Side-chain substitutions in a minibinder against a Kingella TfoX N-terminal domain protein

The target was the TfoX N-terminal domain protein from Kingella.

Target sequence: MPASAELANHIAEQLAPLGGITRKRMFGGVGFCHYGAMVAILSRSNELYLKYPAPHADLGEPLISRRTDKTTGGIREIPLPYYRLPETALDNGDELRDWVRQAIARLGKP

Starting binder sequence: MRRLRRIINEFYDLIDEIERVARRGASRRAARRILRKARRIFRKLEAVAGSDEDDDEDEEDIEQYADAGRYAYDKLNYLIAYYERLLA

Here is the predicted structure of the unmutated complex.
Amino acid sequence: MPASAELANHIAEQLAPLGGITRKRMFGGVGFCHYGAMVAILSRSNELYLKYPAPHADLGEPLISRRTDKTTGGIREIPLPYYRLPETALDNGDELRDWVRQAIARLGKP
Amino acid sequence: MRRLRRIINEFYDLIDEIERVARRGASRRAARRILRKARRIFRKLEAVAGSDEDDDEDEEDIEQYADAGRYAYDKLNYLIAYYERLLA
Repeated sequence: MPASAELANHIAEQLAPLGGITRKRMFGGVGFCHYGAMVAILSRSNELYLKYPAPHADLGEPLISRRTDKTTGGIREIPLPYYRLPETALDNGDELRDWVRQAIARLGKP
Repeated sequence: MRRLRRIINEFYDLIDEIERVARRGASRRAARRILRKARRIFRKLEAVAGSDEDDDEDEEDIEQYADAGRYAYDKLNYLIAYYERLLA
């Protein structure tokens, strides 16, 4: 089941004041981009993830990708640089925008 | 979903290749090869990105590869831009 269009619209509206926000539906979810660089993902399960370069005490668990190790045949879990946003951010546009601003500043550093 | 899985596998193979090239010292020939592969994988990924997932596919498999697909999309965009600038 794809992500809720209503929730995706809400998130886009809350992010719009940042400027440069676009979105793309992909694989049943939505990627939100700031001037062409992805900053957030809405999963198929309607969970919002923030692109962030490191774990943060106030963020949730990262998205996990799994791949088969060709040498051993075992499964290797790969944490992705996308962390679950607190539920309060979905209800508070100022909080959501603050998180995204912080993430953009961190991702732009050398 | 079998298509997306293959594309994700190609993506991770490319990541492995990039790491090998970095350890050995990058050459311009290696950079051009990587850019060609990244562009090819990205086109494949775009071709399947708009597919609805309301078919009779297994939900666990769909979610796993969907997350990886969005990550691959973002990473390939970055890699393509990086290598285009490097080779300019």

Every structure described here was predicted, and every statement about binding was inferred from those models, with nothing measured experimentally.

The first variant, L45->F in the binder's second helix, was predicted to bind worse than the starting design. Both side chains rested against target F27, so the larger ring found no new partner. Elsewhere, binder N9 gained hydrogen bonds to target T68, but binder E63 lost its packing and salt bridge with target R44. The extra bulk may have shifted the fit, and leucine stayed.

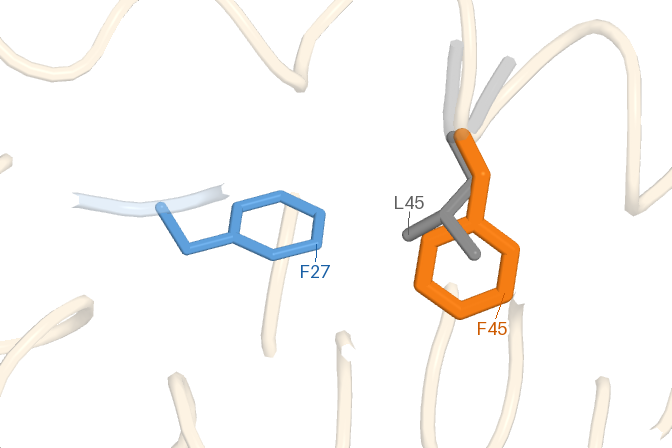
L45->F beside target F27, with the old side chain in gray, the new one in orange and the target in blue. Throughout, dashed lines are the polar contacts of just the one model drawn; a bond that most other predictions lack is treated as absent in the text.

R70->M, in the third helix, was expected to help. Arginine had donated hydrogen bonds to the backbone of target M26 and F27 while lying against M26 and I41. Methionine gave up those bonds, kept the packing and extended it to target G29 and V30. This largely nonpolar patch probably suited an uncharged side chain better. The variant became the working design.

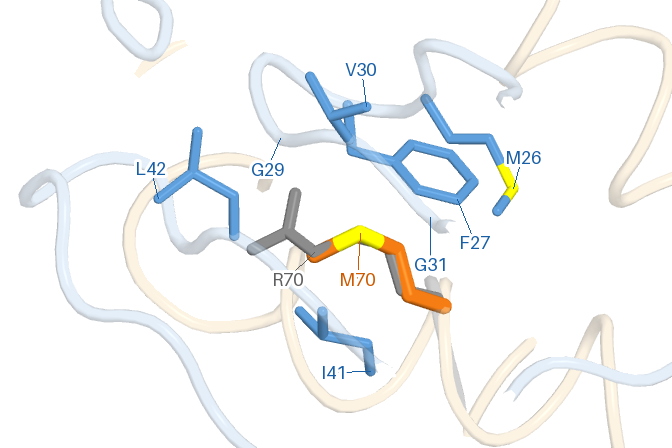
R70->M among target M26, F27, G29, V30 and I41.

E53->D, in the loop before the third helix, was predicted to be neutral. Neither acid made a lasting contact with the target, so shortening the side chain had little to disturb. The working design kept E53.

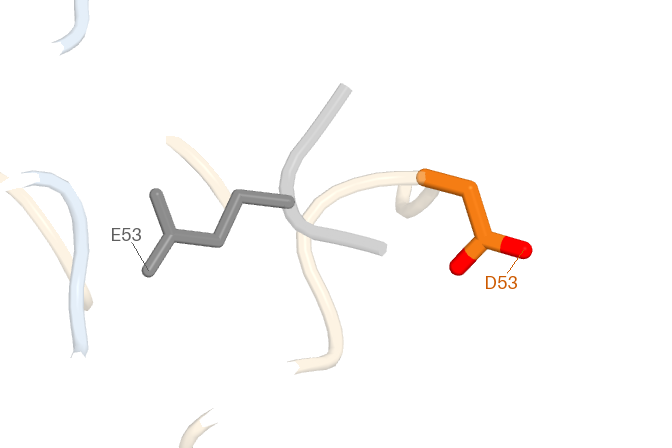
E53->D, with the old binder laid onto the new pose and no target residue near enough to draw.

The pair D16->Q/E59->V, in the first and third helices, was predicted to be deleterious and was dropped. Binder D16 had formed a salt bridge with target R67, and binder E59 another with target R44. Glutamine only grazed target R67 and R76, while valine had no steady partner. Losing charge pairing was a plausible cause, though this variant could not divide the cost between the two substitutions.

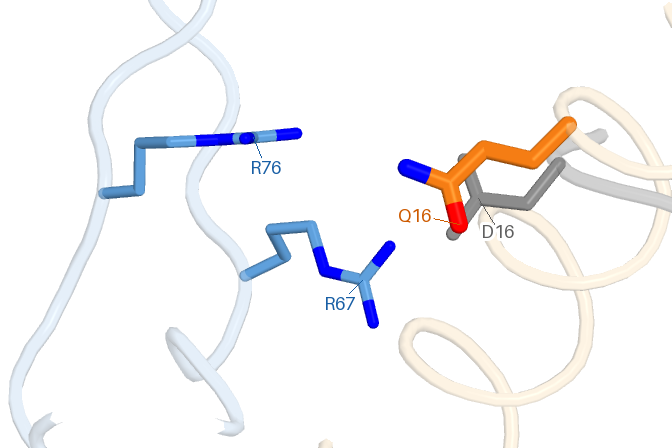
D16->Q near target R67 and R76.

With I62->L in the third helix, predicted binding stayed about the same. Leucine, similar in size and equally nonpolar, lay against target F27 and R44 as isoleucine had, although binder V48 lost its packing against target F27. Isoleucine was retained.

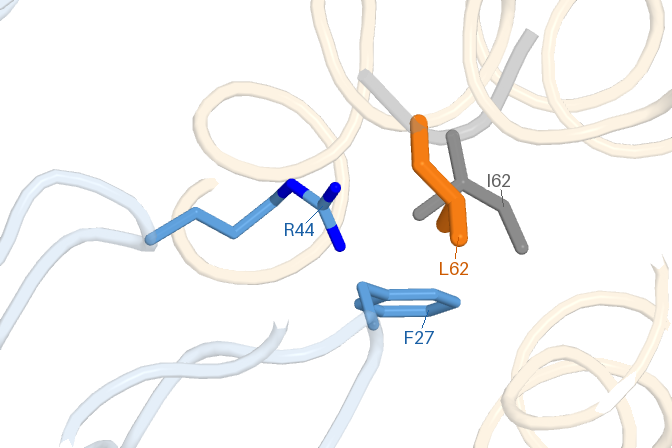
I62->L with target F27 and R44.

D67->I/Y71->V, both in the third helix, was expected neither to help nor to hurt. Isoleucine kept the aspartate's contact with target L63 and added S43 and Y49. Valine still touched target L80 but exchanged P81 for Y82. Farther away, binder E63 gained hydrogen bonds and binder N9 lost them. Gains and losses may have cancelled, and neither substitution was kept.

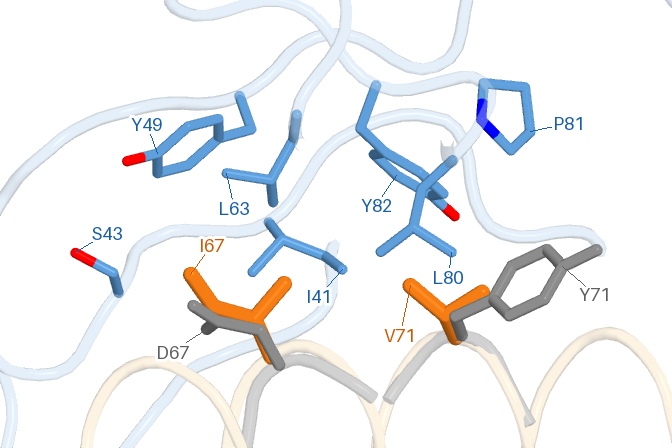
D67->I/Y71->V with target S43, Y49, L63, L80, P81 and Y82.

A68->N, also in the third helix, was expected to hurt. Alanine had sat against target S65, and asparagine added a hydrogen bond to it. Other contacts appeared too, but in the binder's first helix N9 lost its bonds to target T68 and Y12 came away from target I78. A larger residue here may have displaced its neighbours, so the working design kept alanine.

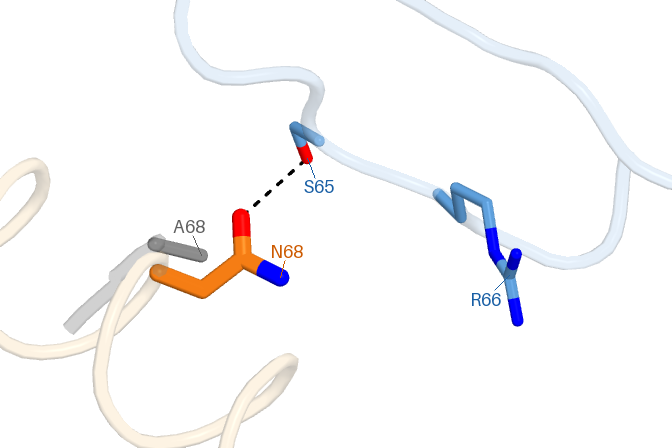
A68->N beside target S65 and R66.

Combining a first-helix and a third-helix substitution, D13->E/M70->Y left predicted binding essentially unchanged. Glutamate kept the salt bridge to target K70 but lost the one to R67. Tyrosine covered target M26, F27, G29, I41 and S43, and hydrogen-bonded to the backbone of G29 and R44. The patch seemed able to accept an aromatic ring, at least in this pairing, but the pair was not carried forward.

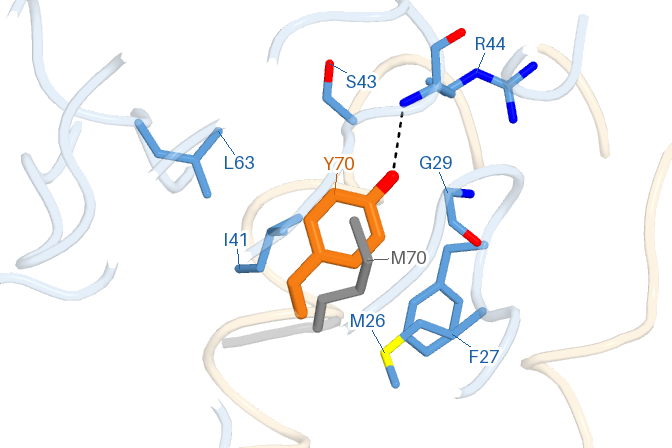
M70->Y among target M26, F27, G29, I41, S43 and R44.

Near the start of the first helix, L4->K was predicted to be deleterious. Lysine still reached target F27, but binder I62 lost contact with that ring and binder N9 lost its bonds to target T68. A charged side chain was probably a poorer neighbour for the phenyl ring than leucine, which stayed.

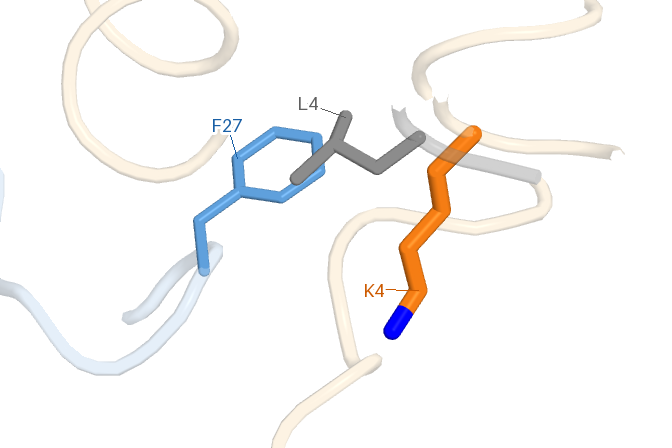
L4->K beside target F27.

D13->N, in the first helix, was predicted to be neutral. Salt bridges to target R67 and K70 became hydrogen bonds to the same residues, and binder R20 came near the like charge of target K70. A polar partner apparently sufficed here without a negative charge. The working design retained D13.

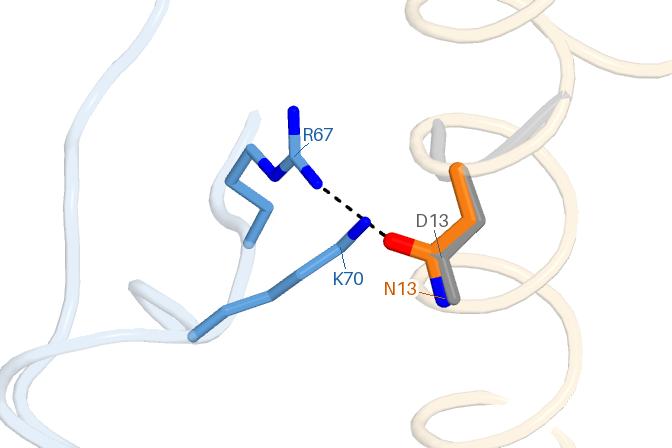
D13->N with target R67 and K70.

The second-helix variant A49->W was predicted to bind about as well as the working design. Tryptophan kept alanine's contacts with target M26 and F27 and reached K24, while its backbone hydrogen-bonded to that of F27. There seemed to be room for a large ring but little reward for it, and it was not adopted.

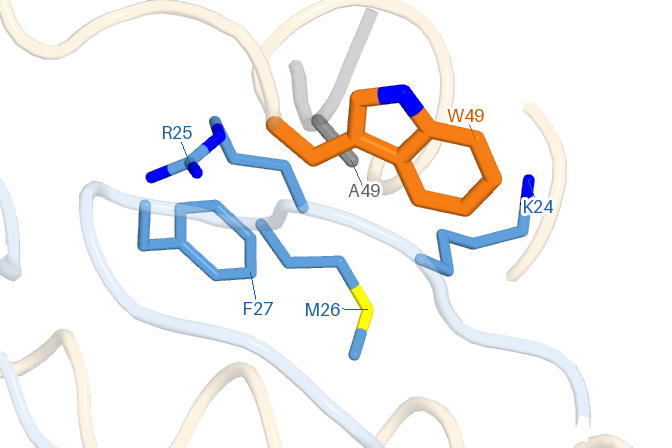
A49->W alongside target K24, R25, M26 and F27.

E59->L, early in the third helix, was expected to make little difference and was set aside. The salt bridge to target R44 disappeared, with leucine only brushing that arginine. The bridge therefore looked dispensable, which suggested that the earlier D16->Q/E59->V penalty came from position 16 or from losing both bridges, although valine need not behave like leucine.

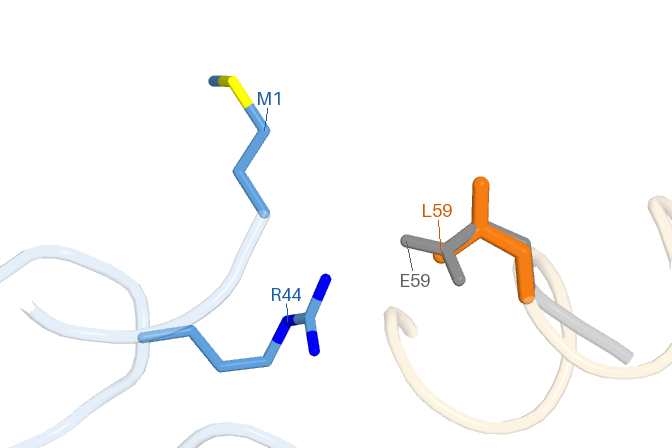
E59->L near target M1 and R44.

D67->N, in the third helix, was predicted to be beneficial. Asparagine stayed against target L63 and added a hydrogen bond to the backbone of target I64. An amide can donate such a bond whereas a charged carboxylate cannot, which may explain the gain. Binder D61 also formed a salt bridge with target R66, and binder E63 engaged target S43 and R44, while binder I62 and A68 lost some packing. N67 joined M70 in the working design.

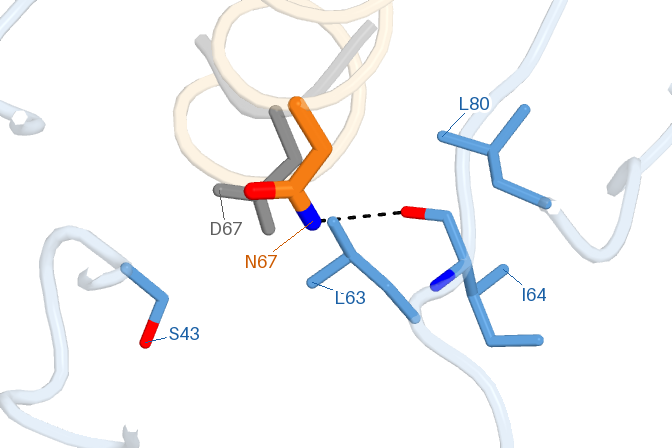
D67->N with target S43, L63, I64 and L80.

In the second helix, V48->L/A49->I was predicted to be neutral. Leucine settled against target F27, which valine had only skimmed. Isoleucine spread over target K24, M26 and F27 but lacked the backbone hydrogen bond that alanine made to F27 in this working design. Binder N9 and E59 also lost polar contacts, perhaps offsetting the added packing. Neither substitution was retained.

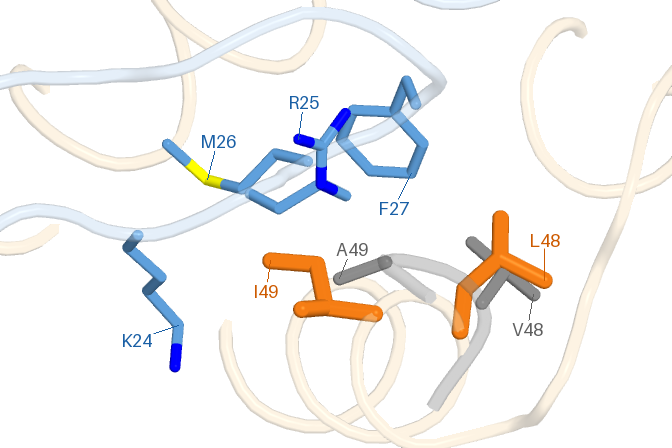
V48->L/A49->I alongside target K24, R25, M26 and F27.

Y73->W, late in the third helix, was expected to leave binding about the same. Tyrosine had lain against target K24 and M26, and tryptophan extended that footprint to C33 and M38. Covering more nonpolar surface was not enough by itself, and the working design was left as it was.

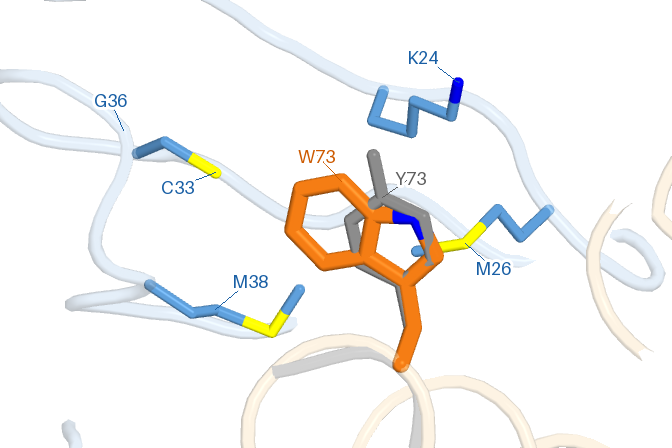
Y73->W with target K24, M26, C33, G36 and M38.

For N9->E in the first helix, the prediction was no real change in binding. Glutamate preserved the hydrogen bonds to the side chain and backbone of target T68 and added packing against R67, while binder M70 lost touch with target V30. The two residues seemed to do much the same job, and N9 stayed.

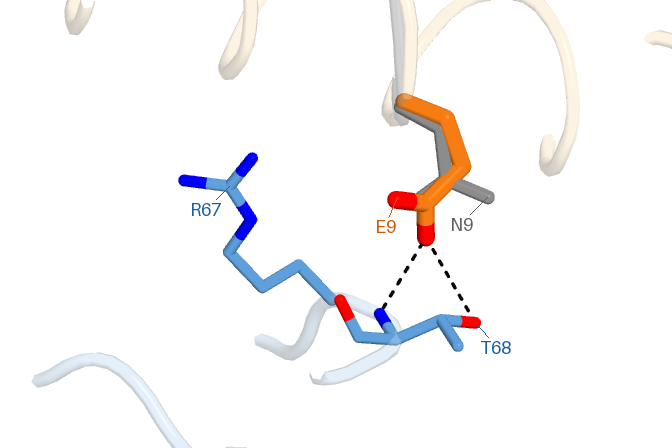
N9->E beside target R67 and T68.

The third-helix variant D61->V/Y73->W was predicted to bind better. Valine kept the packing against target R66 but gave up the salt bridge, and tryptophan again covered target K24, M26, C33 and M38. Since Y73->W alone had been neutral, the gain appeared to need D61->V, either by itself or together with the tryptophan. The contacts did not explain why. Both substitutions entered the working design.

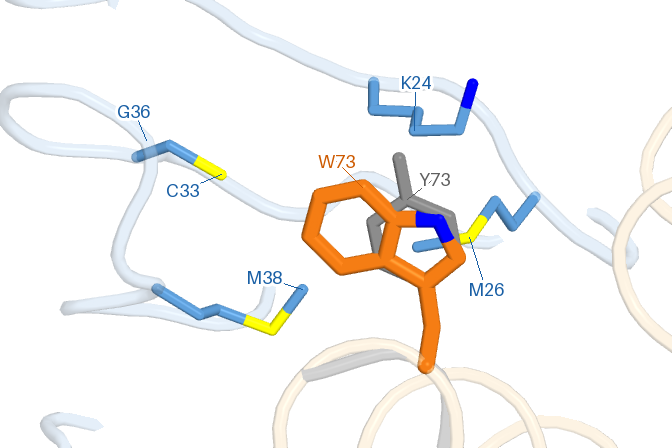
Y73->W among target K24, M26, C33, G36 and M38.

A66->I, in the third helix, was expected to hurt. Isoleucine touched target F27 and R44 just as alanine had, but binder I62 lost its contact with target R44 and binder N9 lost its bond to the side chain of target T68. The branched residue may have crowded a close-fitting spot, and alanine was kept.

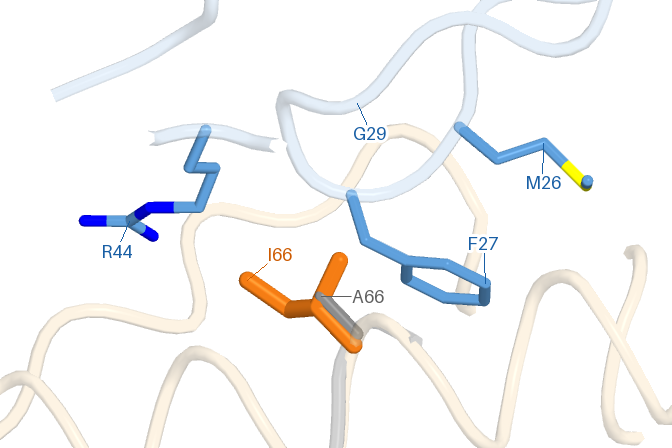
A66->I with target M26, F27, G29 and R44.

N9->G, in the first helix, was predicted to be neutral and was not adopted. Removing the side chain removed its hydrogen bonds to target T68, while binder Y65 picked up a bond to that threonine. Either this compensated or the N9 bonds mattered little, so their loss in earlier variants may have been only a symptom of a shifted fit.

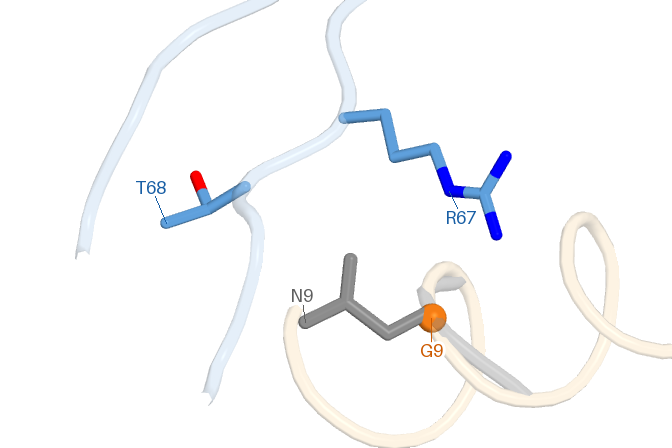
N9->G near target R67 and T68.

The best design overall carried D61->V/D67->N/R70->M/Y73->W. It was predicted to bind far better than the start, with a confidently modelled interface.

Final binder sequence: MRRLRRIINEFYDLIDEIERVARRGASRRAARRILRKARRIFRKLEAVAGSDEDDDEDEEVIEQYANAGMYAWDKLNYLIAYYERLLA

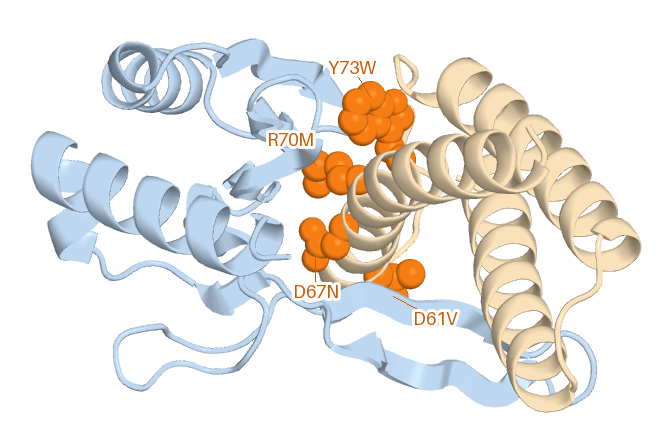
The final complex, with the target in pale blue, the binder in pale orange and the side chains that differ from the start as orange spheres.

The predictions favored a binder whose third helix carried most of the interface. They preferred an uncharged side chain such as methionine at position 70, against target M26, G29, V30 and I41, and asparagine at 67, bonding to the backbone of target I64. Valine at 61, on target R66, was favored in combination with tryptophan at 73, over target C33 and M38. Binder Y12 and D16 supported the interface at target R67, and binder D74 paired with target K51, though none of these was varied alone.

Around target F27, the predictions favored nonpolar binder residues of the original size: leucine over lysine at 4, leucine over phenylalanine at 45, and alanine over isoleucine at 66. They also argued against enlarging binder A68 to asparagine or removing the acids at 16 and 59 together. Binder positions 9, 13, 48, 49, 53 and 62 tolerated the substitutions tried, and added contacts alone were no assurance of better predicted binding.